The target is a thioredoxin domain-containing protein from Comamonadaceae, and the sequence used may be one domain of it.

Target sequence: MANASAIEPTVRVVCLCASWCGVCRDFVSQYQETMRATPSVVFDWYDIEDDVERLGDVDVESFPCILIGVQGEPVFFGPITPNRGSLELLIQRAPNMTPLPQSQVDRDRLETILRIK

The binder is a 75-residue minibinder, and this is the design everything began from.

Starting binder sequence: MDIDELIARARRRRRIYRMLMRIYAEAIAYYRENGGRGYNFGFYLDREDYRVVLRRLRRLKRRYRRIDFLLALLQ

Co-folded model of the target and the binder:
């Protein structure tokens, strides 16, 4: 049997942001600090325009917008308070979150984003 | 690539441009309504950010028009 670390749920965090948004620019360092503090989590950062070919038509309400996946299933998608504490709390809760409903219009797009290499 | 695949790719790109244009238009509207302070809980744009968004929106509008014209020719 694989040990607990081999079967632990993989958590992936994706930040969707824009370089013209001051909130995004201010959030970069907090995001990087969160990455260093949680090395078991996979982190990505995409720009809604520069990375548009990879992101597609994902609907972003405001910034920073966070997508969290657990074992490839989206469990959270939406804007957050732009600080390390808010992000860390969300990451901590992610393995116990219910996946987003299958009826959610953008769910397939979110799954695709979670699989970007 | 056959014509059906070309049309599908063009339609997908048009949807993407429409979405980006909506986001940029919303940021512009918020900036104008809030005196350049940005969105309280999700946007923050200074005057230079606003100018960048305006330039990007103009570019997106041109791209949207071109792909929309292309689709009219192919369909």

Every structure here was modelled and every outcome was computed from those models; nothing was measured.

The first variant carried D49E, in the binder's second helix. The model offered no placement of the starting design that could be trusted, so no target contact can be quoted for D49. The mutation kept the negative charge and lengthened the side chain by one carbon. It came out level with the starting design in the prediction, which therefore remained the incumbent. E49 had no reliable contacts either. The likely reason for the tie is that aspartate and glutamate are so alike in charge and polarity.

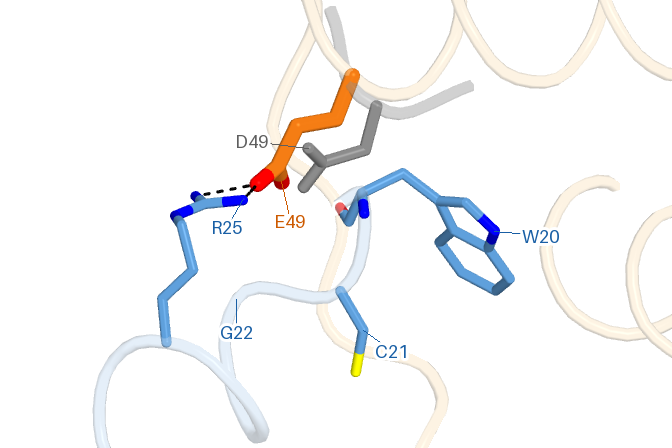
Close-up of D49E, with the old side chain in gray, the new one in orange and target residues W20, C21, G22 and R25 in blue. Each close-up shows one of several predicted models, with close polar atoms joined by dashes; the text goes by what most predictions agree on, which may be fewer bonds.

Next came R12G + L20M + V53K. R12 and L20 sit in helix 1 and V53 in helix 2, and none had a dependable contact in the incumbent. The variant removed one positive charge, added another elsewhere, and exchanged leucine for the more flexible methionine. It was predicted to destabilize the complex, and the incumbent stayed. No trustworthy placement emerged, so the contacts explain nothing. Glycine is known to loosen helices, which may have contributed, but the three mutations were never separated.

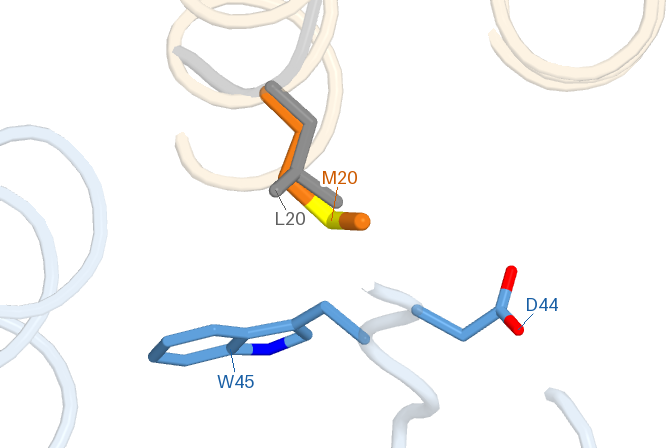
Close-up of L20M, with the old binder laid onto the new pose and target residues D44 and W45 drawn.

The third variant was G42L, in the loop between the binder's helices. Glycine has no side chain, so this mutation put a bulky greasy group where there had been only backbone. G42's relation to the target was unresolved in the incumbent. The prediction put the two designs about even, and G42 was kept. L42 had no reliable contact to discuss. The added bulk apparently neither helped nor hurt, and the model doesn't show why.

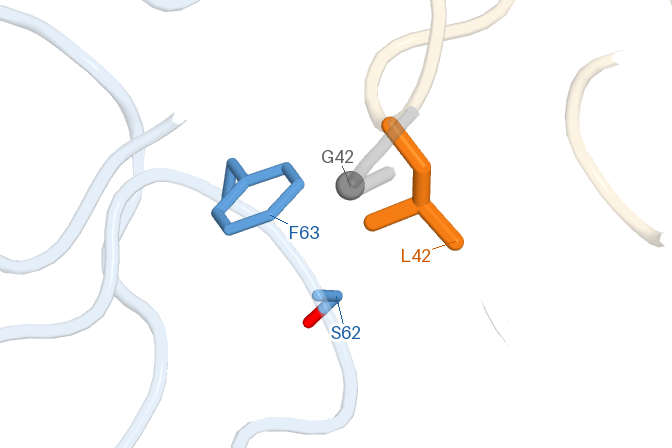
Close-up of G42L beside target residues S62 and F63.

Then came Y24P, in helix 1. The mutation replaced a large aromatic side chain, able to make a hydrogen bond through its hydroxyl, with proline. Nothing firm could be said about what Y24 touched. The variant came out behind in the prediction, so the tyrosine stayed. P24 had no trustworthy contacts. Here general chemistry offers a plausible reason: proline lacks the backbone N–H that a helix normally uses, so it probably disturbed helix 1 itself.

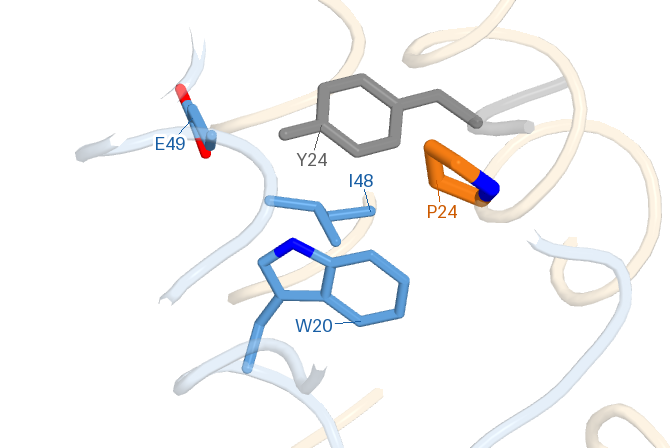
Close-up of Y24P, with target residues W20, I48 and E49 drawn.

Another triple followed: R22Q + Y44G + L45Y. R22 lies in helix 1, while Y44 and L45 are neighbors in the loop. Their target contacts were unknown in the incumbent. One mutation removed a positive charge, one removed an aromatic ring, and one placed a ring at the next position. The prediction had this variant trailing the incumbent, which was retained. The new residues had no dependable contacts. Losing the arginine's charge may have mattered, but the blame can't be divided among the three.

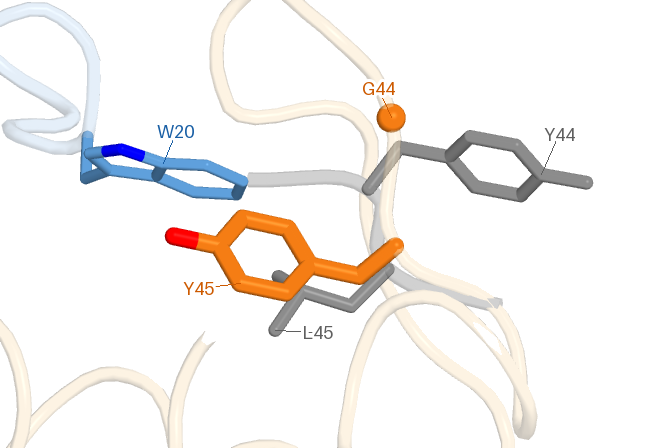
Close-up of Y44G and L45Y, with the old binder laid onto the new pose and target residue W20 drawn.

R56L was tested alone. Position 56 is in helix 2, and the mutation exchanged a long, positively charged side chain for a shorter, uncharged, greasy one. What R56 did at the interface was still unclear. The variant was predicted to destabilize the complex, and R56 remained in the incumbent. L56 gained no contact that could be trusted. Since this was a single mutation, the loss belongs to position 56, and the missing positive charge is a reasonable suspect.

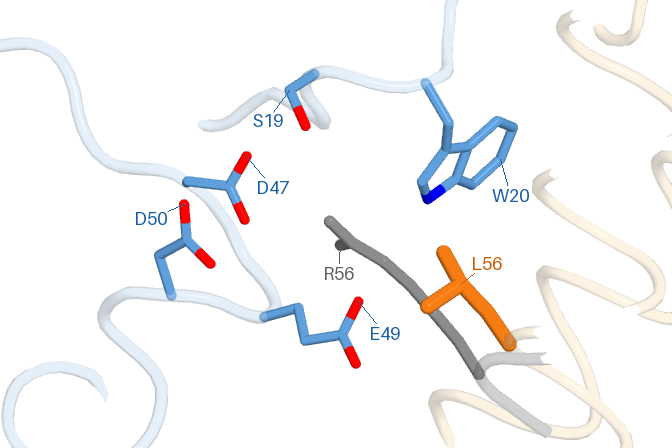
Close-up of R56L near target residues S19, W20, D47, E49 and D50.

The next variant combined Y24H + R56M + R59M. Y24 is in helix 1; R56 and R59 are in helix 2. None had a contact worth quoting. The tyrosine became a smaller, more polar ring, and two arginines became uncharged methionines. This variant also fell behind in the prediction, leaving the incumbent unchanged. No new contacts could be assigned. The result agrees with the earlier loss on removing R56's charge, but it doesn't show what H24 or M59 did individually.

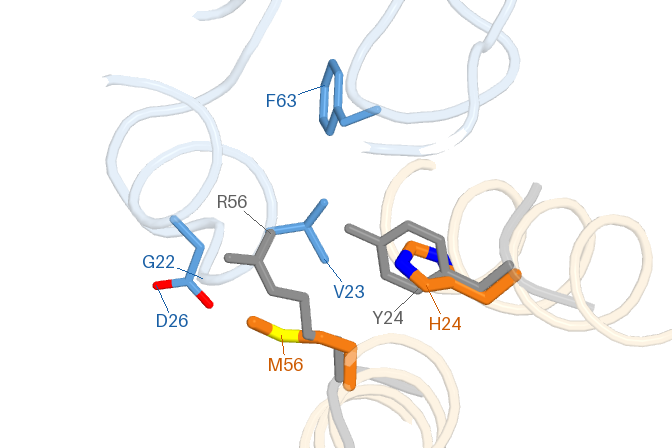
Close-up of R56M and Y24H, with the old binder laid onto the new pose and target residues G22, V23, D26 and F63 drawn.

L60I was a much gentler mutation, further along helix 2. Leucine and isoleucine have the same atoms in a different branching pattern. L60 had no reliable target contact beforehand. The prediction showed no real difference, and L60 was kept. I60 had no dependable contact either. The simplest inference is that the two side chains were interchangeable here because they match in size and greasiness.

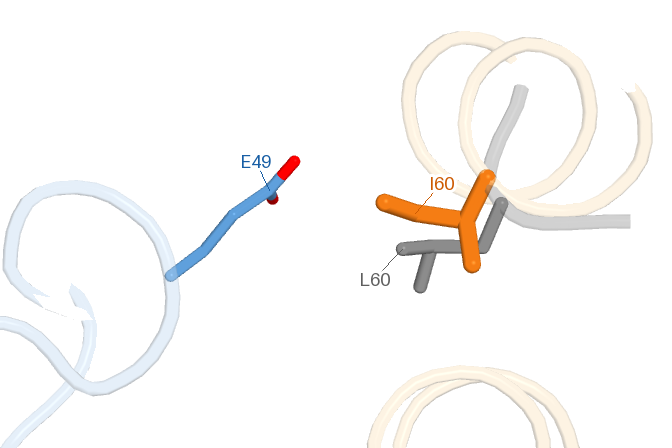
Close-up of L60I, with target residue E49 drawn.

Then R12Q + R15I + R56L removed three arginines at once, two from helix 1 and one from helix 2. Glutamine kept some polarity at position 12, while the other two replacements were hydrophobic. The old contacts were unresolved. The computed outcome was worse than the incumbent's, so all three arginines stayed. The new side chains had no trustworthy contacts. R56L had already come out behind by itself, so this result can't tell us whether R12Q or R15I added to the harm.

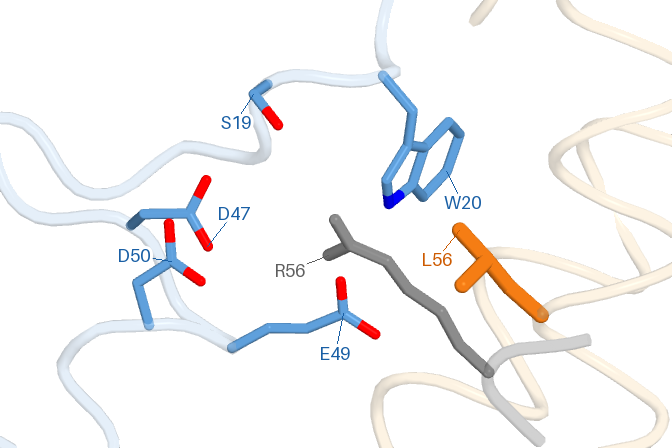
Close-up of R56L, with target residues S19, W20, D47, E49 and D50 drawn.

E26R came next, in helix 1. It reversed the charge at its position, from a negative glutamate to a longer, positive arginine. E26 had no reliable contact in the incumbent. This variant was predicted to stabilize the complex by a large margin, and it became the new incumbent. It also came with a placement the model could support. R26 formed a salt bridge with the target's D59 and a hydrogen bond to the backbone of V60. The likely reason is charge: a positive side chain suits the acidic D59, whereas glutamate would tend to be repelled.

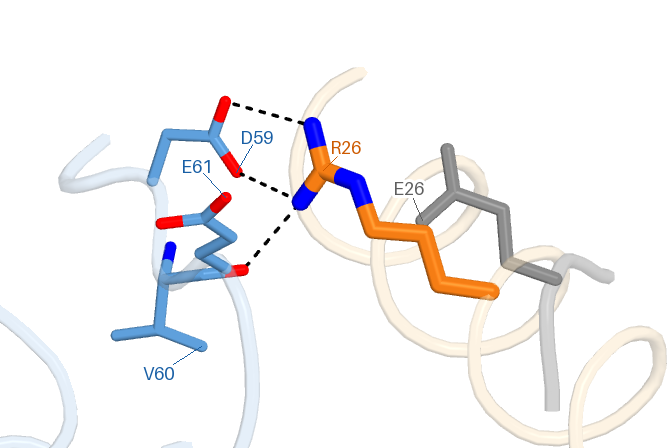
Close-up of E26R beside target residues D59, V60 and E61.

With R26 in place, the next variant was Y44R, in the loop. Y44 had been resting against the target's G22, and the two residues shared a backbone-to-backbone hydrogen bond. The variant came out ahead in the prediction, and R44 was carried forward. R44 kept the backbone bond and added a side-chain hydrogen bond to G22's backbone, contact with V23 and a salt bridge with D26. Elsewhere, the binder's Y39 lost its contact with V23. The gain probably came from arginine's positive charge finding an acidic partner that tyrosine could not pair with.

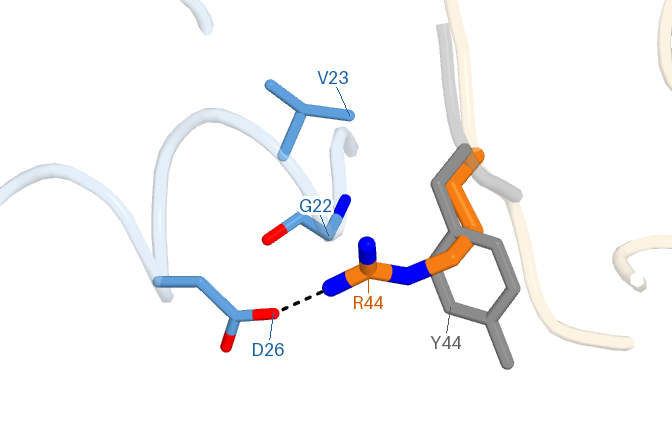
Close-up of Y44R with target residues G22, V23 and D26.

The following variant was R12F + I16L + F43L. In helix 1, R12 had made a salt bridge with the target's E53 and a hydrogen bond to its backbone, while I16 had lain against G56 and D57. In the loop, F43 had nestled among W20, S62 and F63. The trio was predicted to stabilize the complex, and all three mutations joined R26 and R44 in the incumbent.

F12 kept only slight contact with E53, G56 and R109. L16 now reached V52 and E53 as well as G56 and D57, and L43 held on to W20 and F63 but not S62. The binder's L20 exchanged I48 for E49, and I23 gained W20. Wider greasy contact may have outweighed the lost charge pair at position 12, though no single mutation can take the credit.

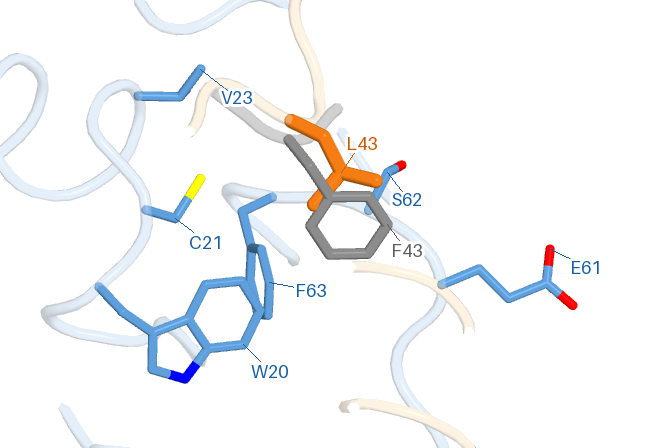
Close-up of F43L, with target residues W20, C21, V23, E61, S62 and F63 drawn.

R56H returned to helix 2, where R56 now had a clear role: a salt bridge with the target's E49. Histidine is shorter and mostly uncharged near neutral pH. This variant came out behind in the prediction, and the arginine was retained. H56 still made a hydrogen bond to E49, and the binder's Y24 gained one to W20, but the salt bridge was gone. A weaker positive charge opposite E49 is the likely cost, consistent with the losses when leucine or methionine stood here.

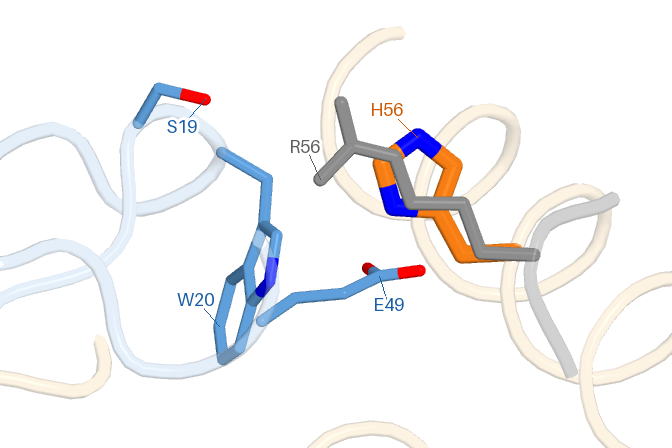
Close-up of R56H beside target residues S19, W20 and E49.

One turn of helix earlier sits V53, which lay against the target's W20. V53E replaced that small greasy side chain with a longer, negatively charged one. The variant was predicted to destabilize the complex severely, and V53 stayed. The model no longer gave a trustworthy placement, so there are no new contacts to compare. The probable reason is that a charged group is a poor substitute for a hydrophobic one against tryptophan.

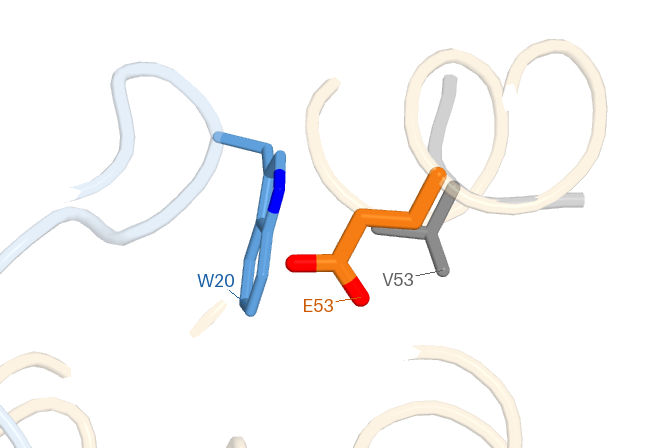
Close-up of V53E, with the variant laid onto the earlier design's pose and target residue W20 drawn.

R13K + I23M + R44K made three conservative-looking changes. R13 had a salt bridge with E53, I23 touched W20 and I48, and R44 had its contacts with G22, V23 and D26. The prediction nevertheless placed this variant below the incumbent, and none of the mutations was kept. K13 preserved its salt bridge, and K44 kept both the one to D26 and the backbone bond to G22. But M23 lost W20, while K44 lost V23 and the side-chain hydrogen bond to G22's backbone. F41's backbone gained a hydrogen bond to S62. The lost contacts plausibly outweighed that gain, though the mutations were not separated.

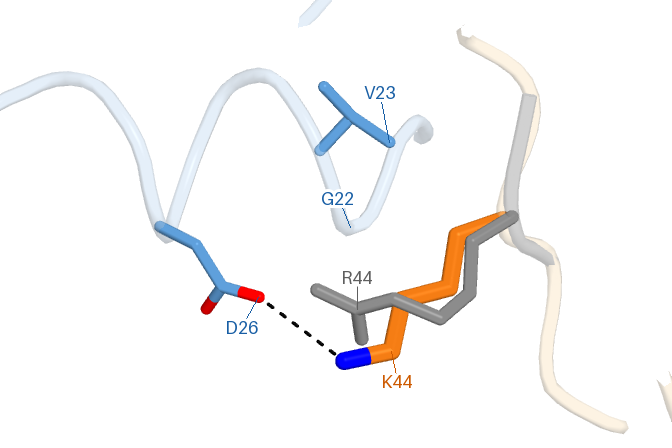
Close-up of R44K beside target residues G22, V23 and D26.

In D46T + L54K + L57Y, only the loop residue D46 had been near the target, with a faint contact to R25. L54 and L57, in helix 2, had no lasting contact. The variant was about even with the incumbent, which was left as it was. None of the three new side chains made a lasting contact.

Around them, L20 gained I48, Y24 a hydrogen bond to W20, and Y39 contact with S62. I23 lost W20, L43 lost F63, and G42 lost its backbone-to-backbone hydrogen bond with F63. These gains and losses may have roughly cancelled.

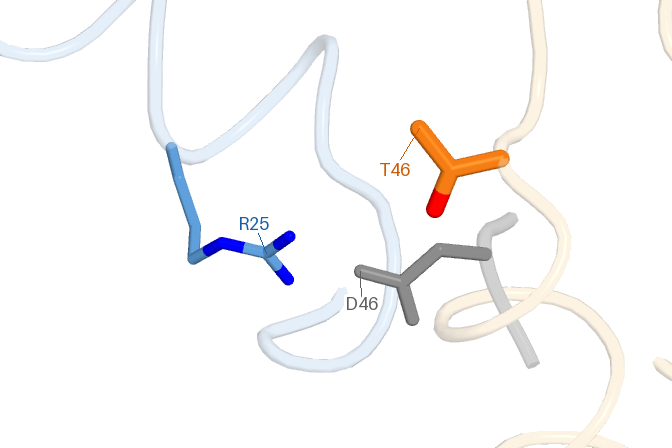
Close-up of D46T, with target residue R25 drawn.

R15K + L20M + D46E also mixed helix 1 with the loop. R15 had formed a salt bridge with the target's D57, L20 had touched E49 and V52, and D46 had its faint contact with R25. The variant was predicted to destabilize the complex by a wide margin, so the incumbent survived. K15 still touched D57 but without the salt bridge, M20 lost V52, and E46 had no lasting contact.

L16 also lost D57, M19 lost D59, and R44 lost its side-chain hydrogen bond to G22's backbone. Y24 gained a hydrogen bond to W20, and Y39 gained V23. The weakened pairing with D57 may be part of the cause, but the contacts don't fully explain so large a fall.

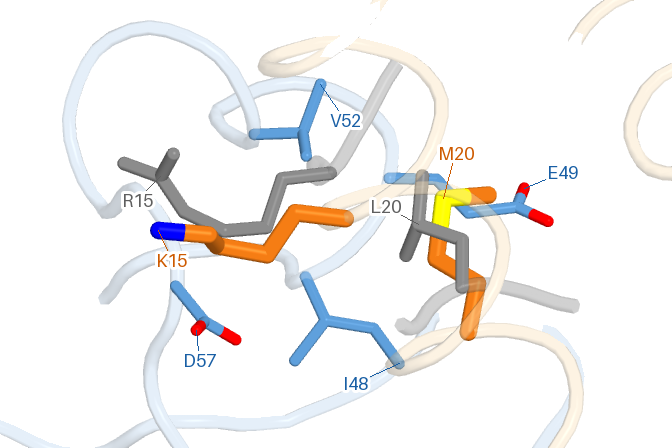
Close-up of L20M and R15K, with target residues I48, E49, V52 and D57 drawn.

E33R reversed a charge near the end of helix 1. E33 had no lasting contact with the target. The prediction found the two designs about equal, and the incumbent was kept. R33 made no lasting contact either. Distance from the interface is the likely reason that even a full charge reversal mattered so little.

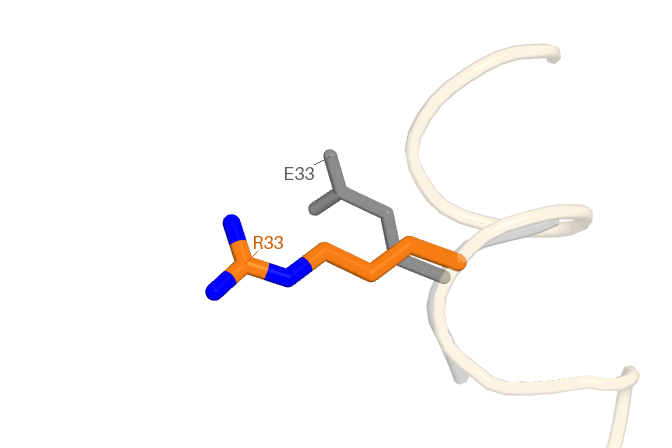
Close-up of E33R, where no target residue is close enough to be drawn.

The overall best was therefore the design carrying E26R, Y44R, R12F, I16L and F43L, predicted to be far ahead of the starting design.

Final binder sequence: MDIDELIARARFRRRLYRMLMRIYARAIAYYRENGGRGYNFGLRLDREDYRVVLRRLRRLKRRYRRIDFLLALLQ

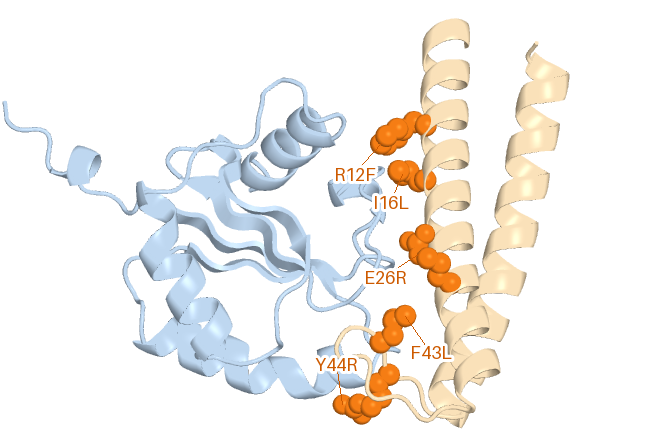
The whole final complex, with the target in pale blue, the binder in pale orange and the side chains that differ from the start as orange spheres.

What does this target want from a binder? First, the predictions favor positive charge opposite its acids. In the final model, binder residues R13, R15, R22 and R26 pair with target residues E53, D57 and D59, while R56 pairs with E49 and R44 with D26. The evidence is clearest at 26, 44 and 56, where single mutations were tried. At 13, 15 and 22, replacements fell behind only in company. Nor was every arginine needed: R12 gave up its pairing with E53 in a trio that came out ahead.

Second, they favor greasy side chains around the target's W20. Binder residues I23, A27, L43, L45 and V53 all meet it, and a negative charge at 53 was especially costly. L16, M19 and L20 extend the contact toward V52, D57 and V58. Methionine at 20 appeared only in losing combinations, so leucine is the safer choice there, not a proven one.

The loop also matters through its backbone: G42 bonds to F63 and R44 to G22. An acid at 49 can pair with the target's R25, and the one swap to the longer acid was neutral, although it was judged without a reliable placement.

The advice, then, is to keep acids away from position 26, charge away from 53, and proline out of helix 1 at 24, and to keep arginine at 56. Positions that don't touch the target, such as 33, are predicted to leave more freedom.